Scientist: The target is a DUF3791 domain-containing protein from Bacteroidales: MSQKERATEFVVFCIENLADRLGVPGSVIFNKLNSIGAISGFLYPSYESLHTQSKEYILDEIQTYISSHNLSIKL

The starting binder is a nanobody: QVQLVESGGGMVQPGGSLRLSCAASGFTFSDNNMSWVRRAPGKGPEWVSTIFGDGSKTSYADSVKGRFTISRDNAKNTLYLQMNSLKPEDTALYYCTAIEIDDSDSGGDIRIYWGQGTQVTVSS

A model of the two together, with the target as the first chain:
């Protein structure tokens, strides 16, 4: 399996698991990540460093990425 | 608009318990899944737990399973986190979050609203 194919499987894994964590459809996660450029700009370039981390860590990083692009913490 | 106000944090010794609350307003509470997320000093956000809008399903991070219980009271627009057997590594700012799906064209979008957080400090 090529590196691109392994990175693609990683991206699918991230989408499915984040969807499960948040209780939303996977298509919603994909659409959001795609709209903020996270698939090509974050997940694929980060595959080598992220795929060796725990599932919990990976999902936390992605959720933070989403939050930084469309929500502010209320003070 | 959307407001999430956490309370119930404080200082406790290891092995102690706390119950966090989050008062929600400005949206239809029961339509939205809710989560607790925490930030320890010098670290990024860490997901703790999620509960479905109707309360039918809960999920937990491995680090808190068996010690923490998420719940909600949709009549009072309030989210809770019961924290038992607290450890020093649970020390963090705990945020209440609301997960909103904008189910518009092309499969929708997701927004995550955050409260201001309530501090939990576990030290001897």

With each chain numbered sequentially, where do they meet?

Colleague: The binder's Asn33 and Thr50 hydrogen-bond to the target's backbone from Arg21 to Gly23. In its CDR3 loop, Ile99, Ile101 and Ile110 cover the target's Leu22, Val24 and Val28, while Asp109 forms a salt bridge with target Lys32. All structures and outcomes here come from computation, not measurement.

Scientist: Are aspartate 103 to tyrosine, glycine 108 to serine and arginine 111 to glutamate, together in CDR3, likely to make the binder stickier?

Colleague: Yes, likely stickier, so this becomes the running best. Arg111 only grazes the target's Asn70, whereas Glu111 hydrogen-bonds to it and pairs with positive Lys32. Ser108 adds a backbone hydrogen bond to target Asn31, and position 103 still has no lasting contact. No single mutation can take the credit.

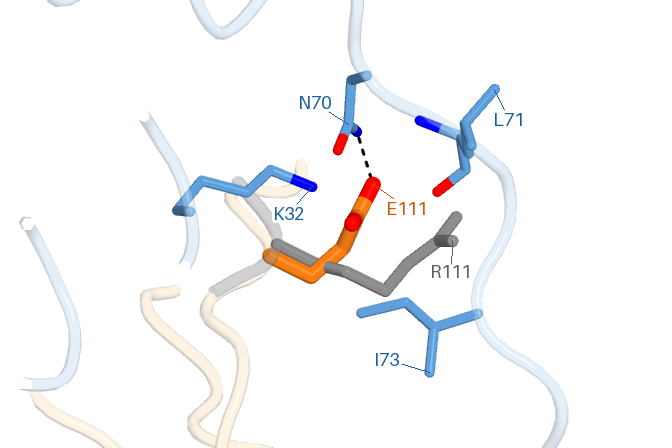
Arginine 111 to glutamate, with the old side chain gray, the new one orange, and target residues including Lys32 and Asn70 blue. In every panel, a dashed line is a polar contact in that particular model; the text follows the consensus of the predictions, so the two can differ.

Scientist: Is binding better after isoleucine 99 to valine, or not?

Colleague: Not. It's predicted to be far worse. Ile99 rests against the target's Leu22, and valine, one carbon shorter, may cover it poorly. No reliable bound structure emerges to check that.

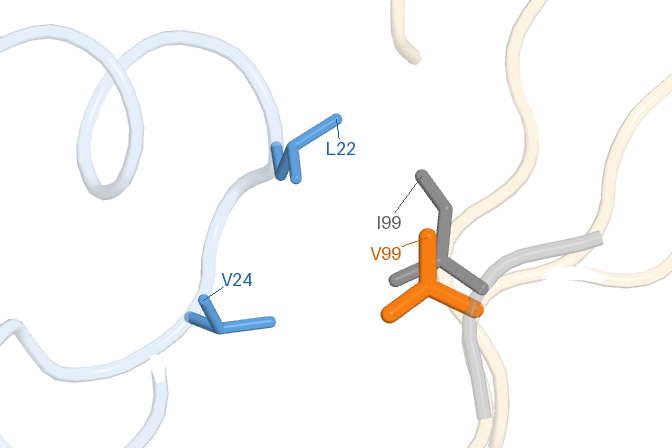
Isoleucine 99 to valine, near target Leu22 and Val24.

Scientist: Would asparagine 33 to serine in CDR1, with threonine 50 to valine and serine 59 to threonine in CDR2, make a stronger or weaker candidate?

Colleague: Weaker, the prediction suggests. Asn33 bonds to the target's backbone at Leu22 and Gly23, but the shorter serine reaches only Gly23. Valine lacks the hydroxyl that Thr50 offers target Arg21, and position 59 stays peripheral. The whole binder also shifts, further blurring the cause.

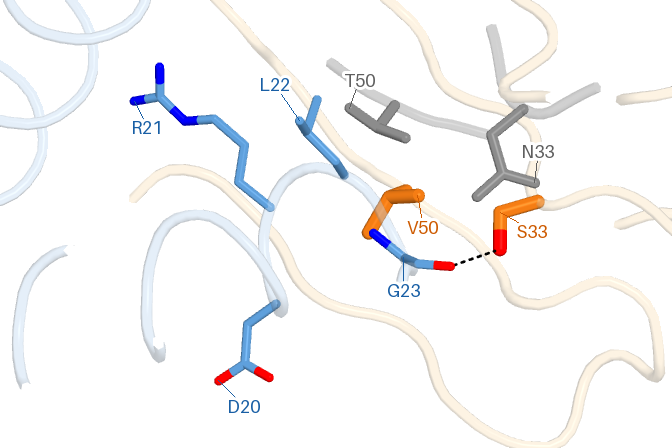
Threonine 50 to valine and asparagine 33 to serine, beside target Asp20 through Gly23.

Scientist: True or false: the glutamate 111 to isoleucine variant binds less tightly than the running best.

Colleague: False; it's predicted to bind more tightly, and is carried forward. Glutamate's bonds to target Lys32 and Asn70 give way to glancing contacts, while the binder's Asp109 settles against Lys32. The contacts don't readily explain the gain.

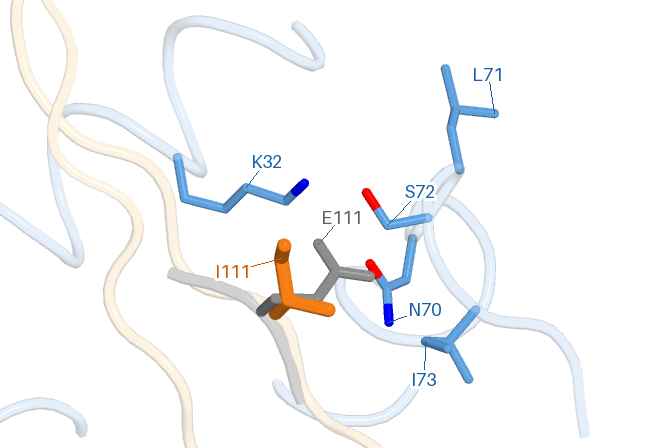
Glutamate 111 to isoleucine, near target Lys32, Asn70, Ser72 and Ile73.

Scientist: Is isoleucine 99 to leucine likely to make the binder stickier?

Colleague: No, likely less sticky. Leucine keeps the target's Leu22 and adds Val24, but the binder's Thr50 loses Leu22 and its Ile110 loses Val24. Different branching may unsettle the neighbours, even at equal size.

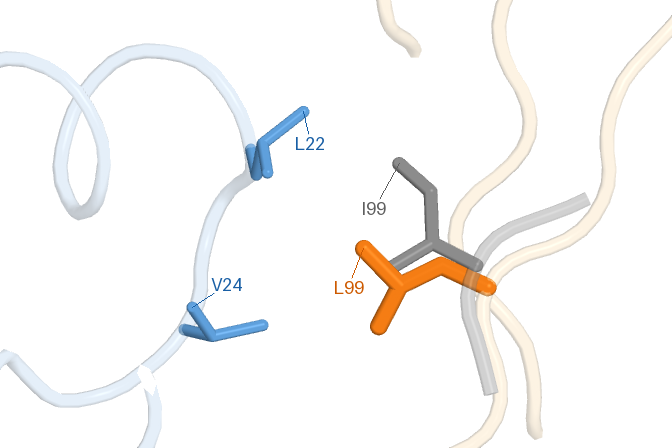
Isoleucine 99 to leucine, near target Leu22 and Val24.

Scientist: Is binding better after asparagine 33 to isoleucine plus isoleucine 110 to tryptophan?

Colleague: No, it's computed to be much worse, with no dependable placement on the target. Isoleucine can't supply Asn33's side-chain hydrogen bonds, and tryptophan may crowd the spot by target Val24 and Lys32. Either could be responsible.

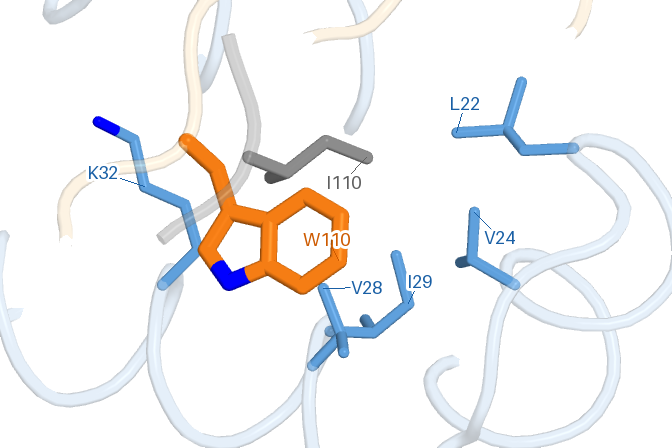
Isoleucine 110 to tryptophan, overlaid on the earlier design's pose near target Val24, Val28 and Lys32.

Scientist: Would serine 59 to arginine, isoleucine 99 to valine and tyrosine 103 to phenylalanine make a stronger or weaker candidate?

Colleague: Weaker, by prediction. Val99 only brushes the target's Leu22, and Phe103 has no stable partner. Arg59, unlike serine, forms a salt bridge with target Asp20. That might explain why the loss is milder than with valine alone, though arginine's effect isn't isolated.

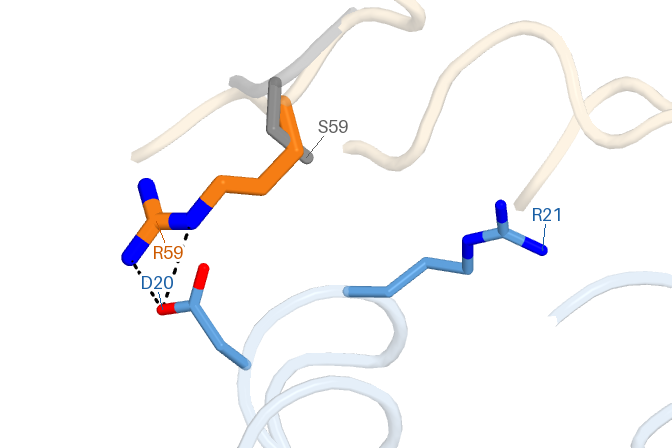
Serine 59 to arginine, near target Asp20 and Arg21.

Scientist: True or false: the aspartate 109 to glutamate variant binds less tightly than the running best.

Colleague: True, its modelled binding is looser. Glutamate still lies against the target's Lys32 and reaches Asn31 and Ser35, but the salt bridge disappears. The extra carbon seems to put the same charge in a less useful place.

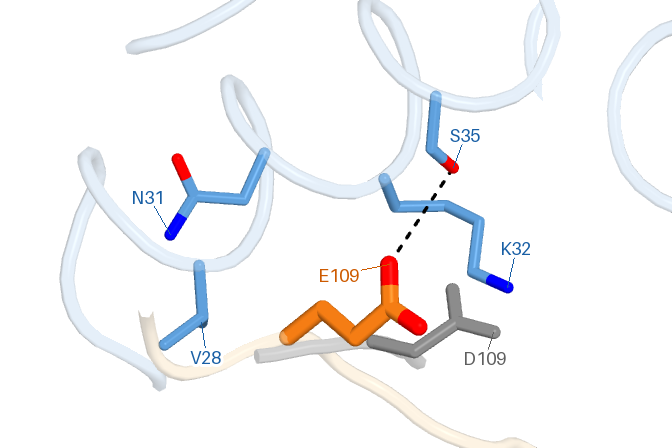
Aspartate 109 to glutamate, near target Asn31, Lys32 and Ser35.

Scientist: Are serine 108 to glycine and isoleucine 112 to proline, both in CDR3, likely to make it stickier?

Colleague: No, likely far less sticky, and the bound arrangement is uncertain. Glycine removes the hydroxyl that bonds to target Asn31. Ile112's backbone bonds to target Asn70, which proline, rigid and lacking an amide hydrogen, could disrupt.

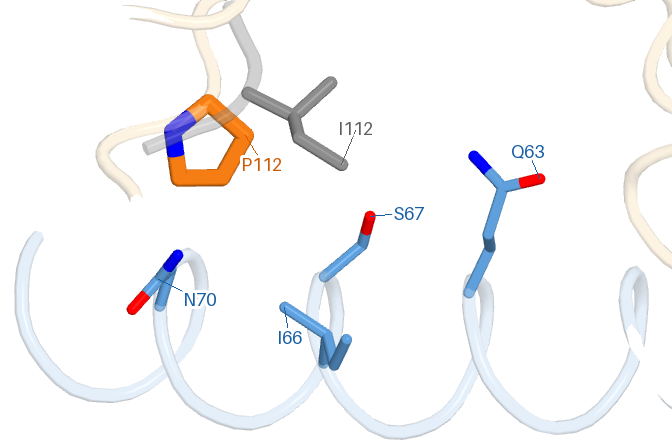
Isoleucine 112 to proline, near target Ile66, Ser67 and Asn70.

Scientist: Is binding better after serine 108 to glutamate, isoleucine 110 to glutamine and isoleucine 111 to asparagine, or not?

Colleague: Not. It's expected to be far worse. Without a trustworthy complex, I can only infer that polar glutamine suits the target's Val24 less than isoleucine does, or that glutamate spoils Ser108's bond to target Asn31.

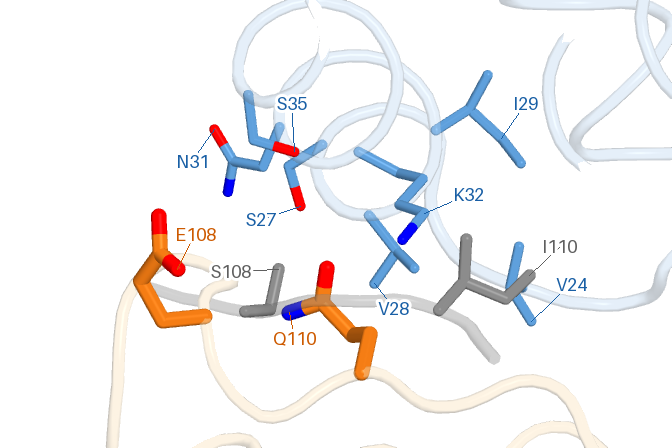
Isoleucine 110 to glutamine and serine 108 to glutamate, near target Val24, Val28, Asn31 and Lys32.

Scientist: Would the isoleucine 111 to glutamine variant be a stronger or weaker candidate?

Colleague: Neither; it's predicted to be about equivalent, so isoleucine stays. Ile111 merely skims the target's Asn70, Ser72 and Ile73, and glutamine makes no persistent contact, so there is probably little to lose.

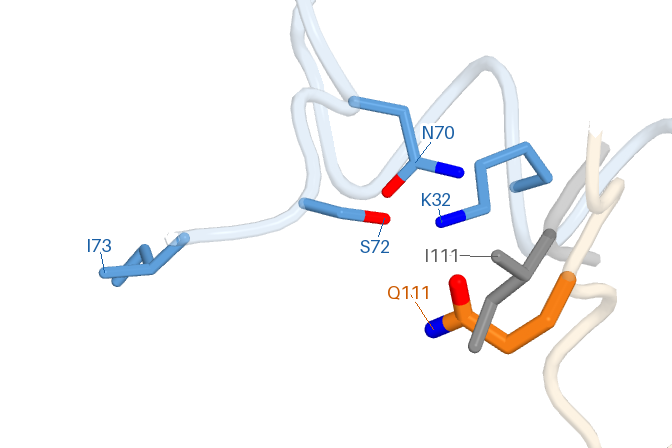
Isoleucine 111 to glutamine, near target Asn70, Ser72 and Ile73.

Scientist: True or false: combining serine 108 to isoleucine, isoleucine 110 to tryptophan and isoleucine 112 to valine loosens binding.

Colleague: True, and the predicted loss is large, with no convincing fit. Position 108 loses its hydroxyl for target Asn31, and tryptophan may be too bulky beside target Lys32. Again it comes with other mutations, so it remains only a suspect.

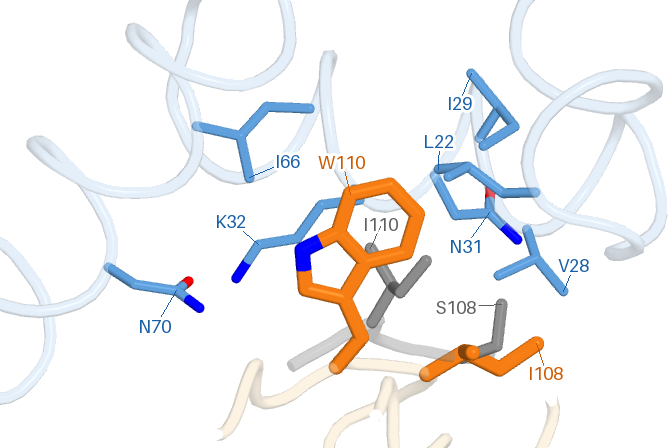
Isoleucine 110 to tryptophan and serine 108 to isoleucine, near target Val28, Ile29, Asn31 and Lys32.

Scientist: Is isoleucine 110 to tyrosine likely to make the binder stickier?

Colleague: Yes, likely stickier, and it becomes the running best. Isoleucine contacts the target's Val24 and Lys32. Tyrosine lies against Leu22, Val28, Ile29 and Lys32, and its backbone hydrogen-bonds to Lys32. The flat ring appears to fill this largely hydrophobic patch better, even though the binder's Thr50 and Ile101 give up some packing.

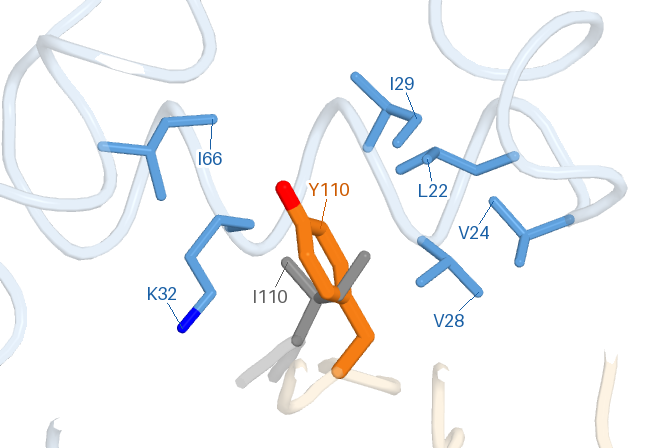
Isoleucine 110 to tyrosine, near target Leu22, Val28, Ile29 and Lys32.

Scientist: Is binding better after phenylalanine 52 to leucine in CDR2 plus isoleucine 111 to glutamate, or not?

Colleague: Better, yes, as predicted, and both are kept. Leucine touches target Gly23 more lightly than phenylalanine does. Glutamate grazes target Lys32, Asn70 and Ser72, while isoleucine by now has no regular contact. That leaves the gain unexplained. Isoleucine beats glutamate in the earlier comparison, so Leu52 or the changed surroundings may matter.

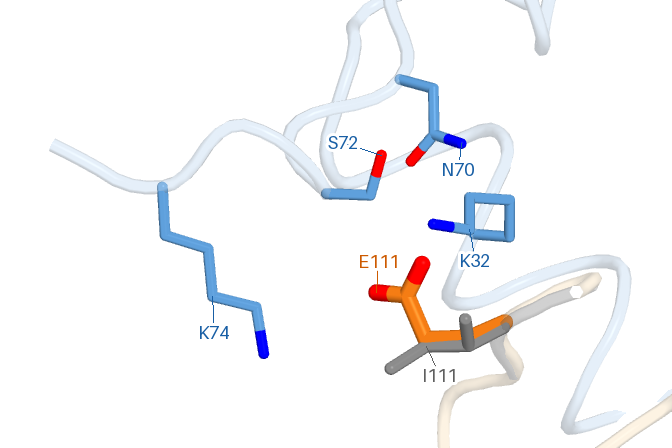
Isoleucine 111 to glutamate, near target Lys32, Asn70 and Ser72.

Scientist: Would serine 59 to aspartate, isoleucine 99 to leucine and aspartate 109 to glycine make a stronger or weaker candidate?

Colleague: Much weaker, as modelled. Asp59 brings negative charge near the target's Asp20, glycine removes the salt bridge to target Lys32, and Leu99 is already unfavorable alone. These costs plausibly add up.

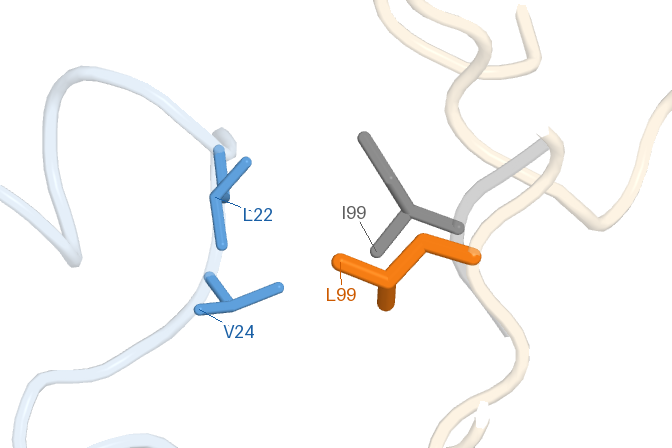
Isoleucine 99 to leucine, beside target Leu22 and Val24.

Scientist: True or false: the asparagine 33 to glutamate variant binds less tightly than the running best.

Colleague: True, far less tightly by prediction, with no credible binding arrangement. Asparagine's amide can donate hydrogen bonds to the target's backbone at Leu22 and Gly23. Charged glutamate is longer and cannot donate, which probably explains the loss.

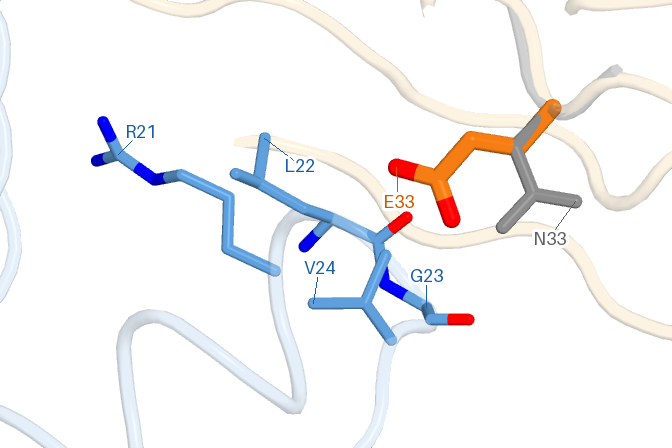
Asparagine 33 to glutamate, overlaid on the earlier design's pose near target Leu22 and Gly23.

Scientist: Which design is best overall?

Colleague: The one carrying Leu52, Tyr103, Ser108, Tyr110 and Glu111. It has a confidently modelled interface and is predicted to bind far better than the start: QVQLVESGGGMVQPGGSLRLSCAASGFTFSDNNMSWVRRAPGKGPEWVSTILGDGSKTSYADSVKGRFTISRDNAKNTLYLQMNSLKPEDTALYYCTAIEIDYSDSGSDYEIYWGQGTQVTVSS

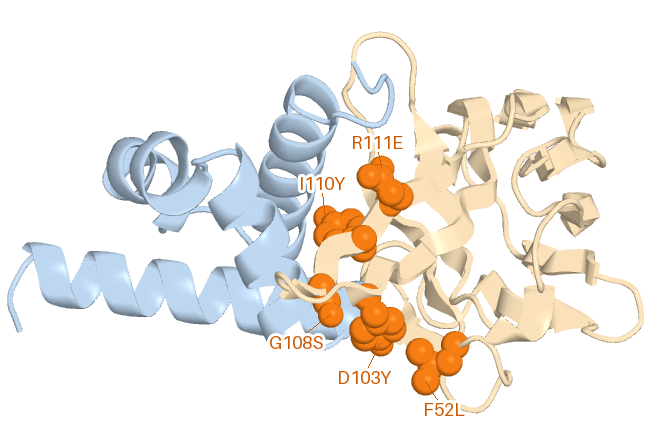
The whole final complex, with the target pale blue, the binder pale orange, and side chains that differ from the start as orange spheres.

Scientist: So what does this target want from a binder?

Colleague: The predictions favor compact hydrogen-bond donors, Asn33 and Thr50, facing the target's backbone from Arg21 to Gly23. They favor closely fitted hydrophobic cover, with Ile99 on target Leu22 and Tyr110 across the adjoining patch, and the short acidic Asp109 paired with target Lys32. Position 111 is more tolerant.

They argue against glutamate at binder position 33, valine or leucine at 99, and a longer acid at 109. Aspartate at 59, tryptophan or glutamine at 110 and proline at 112 also look risky, though each appears only alongside other mutations.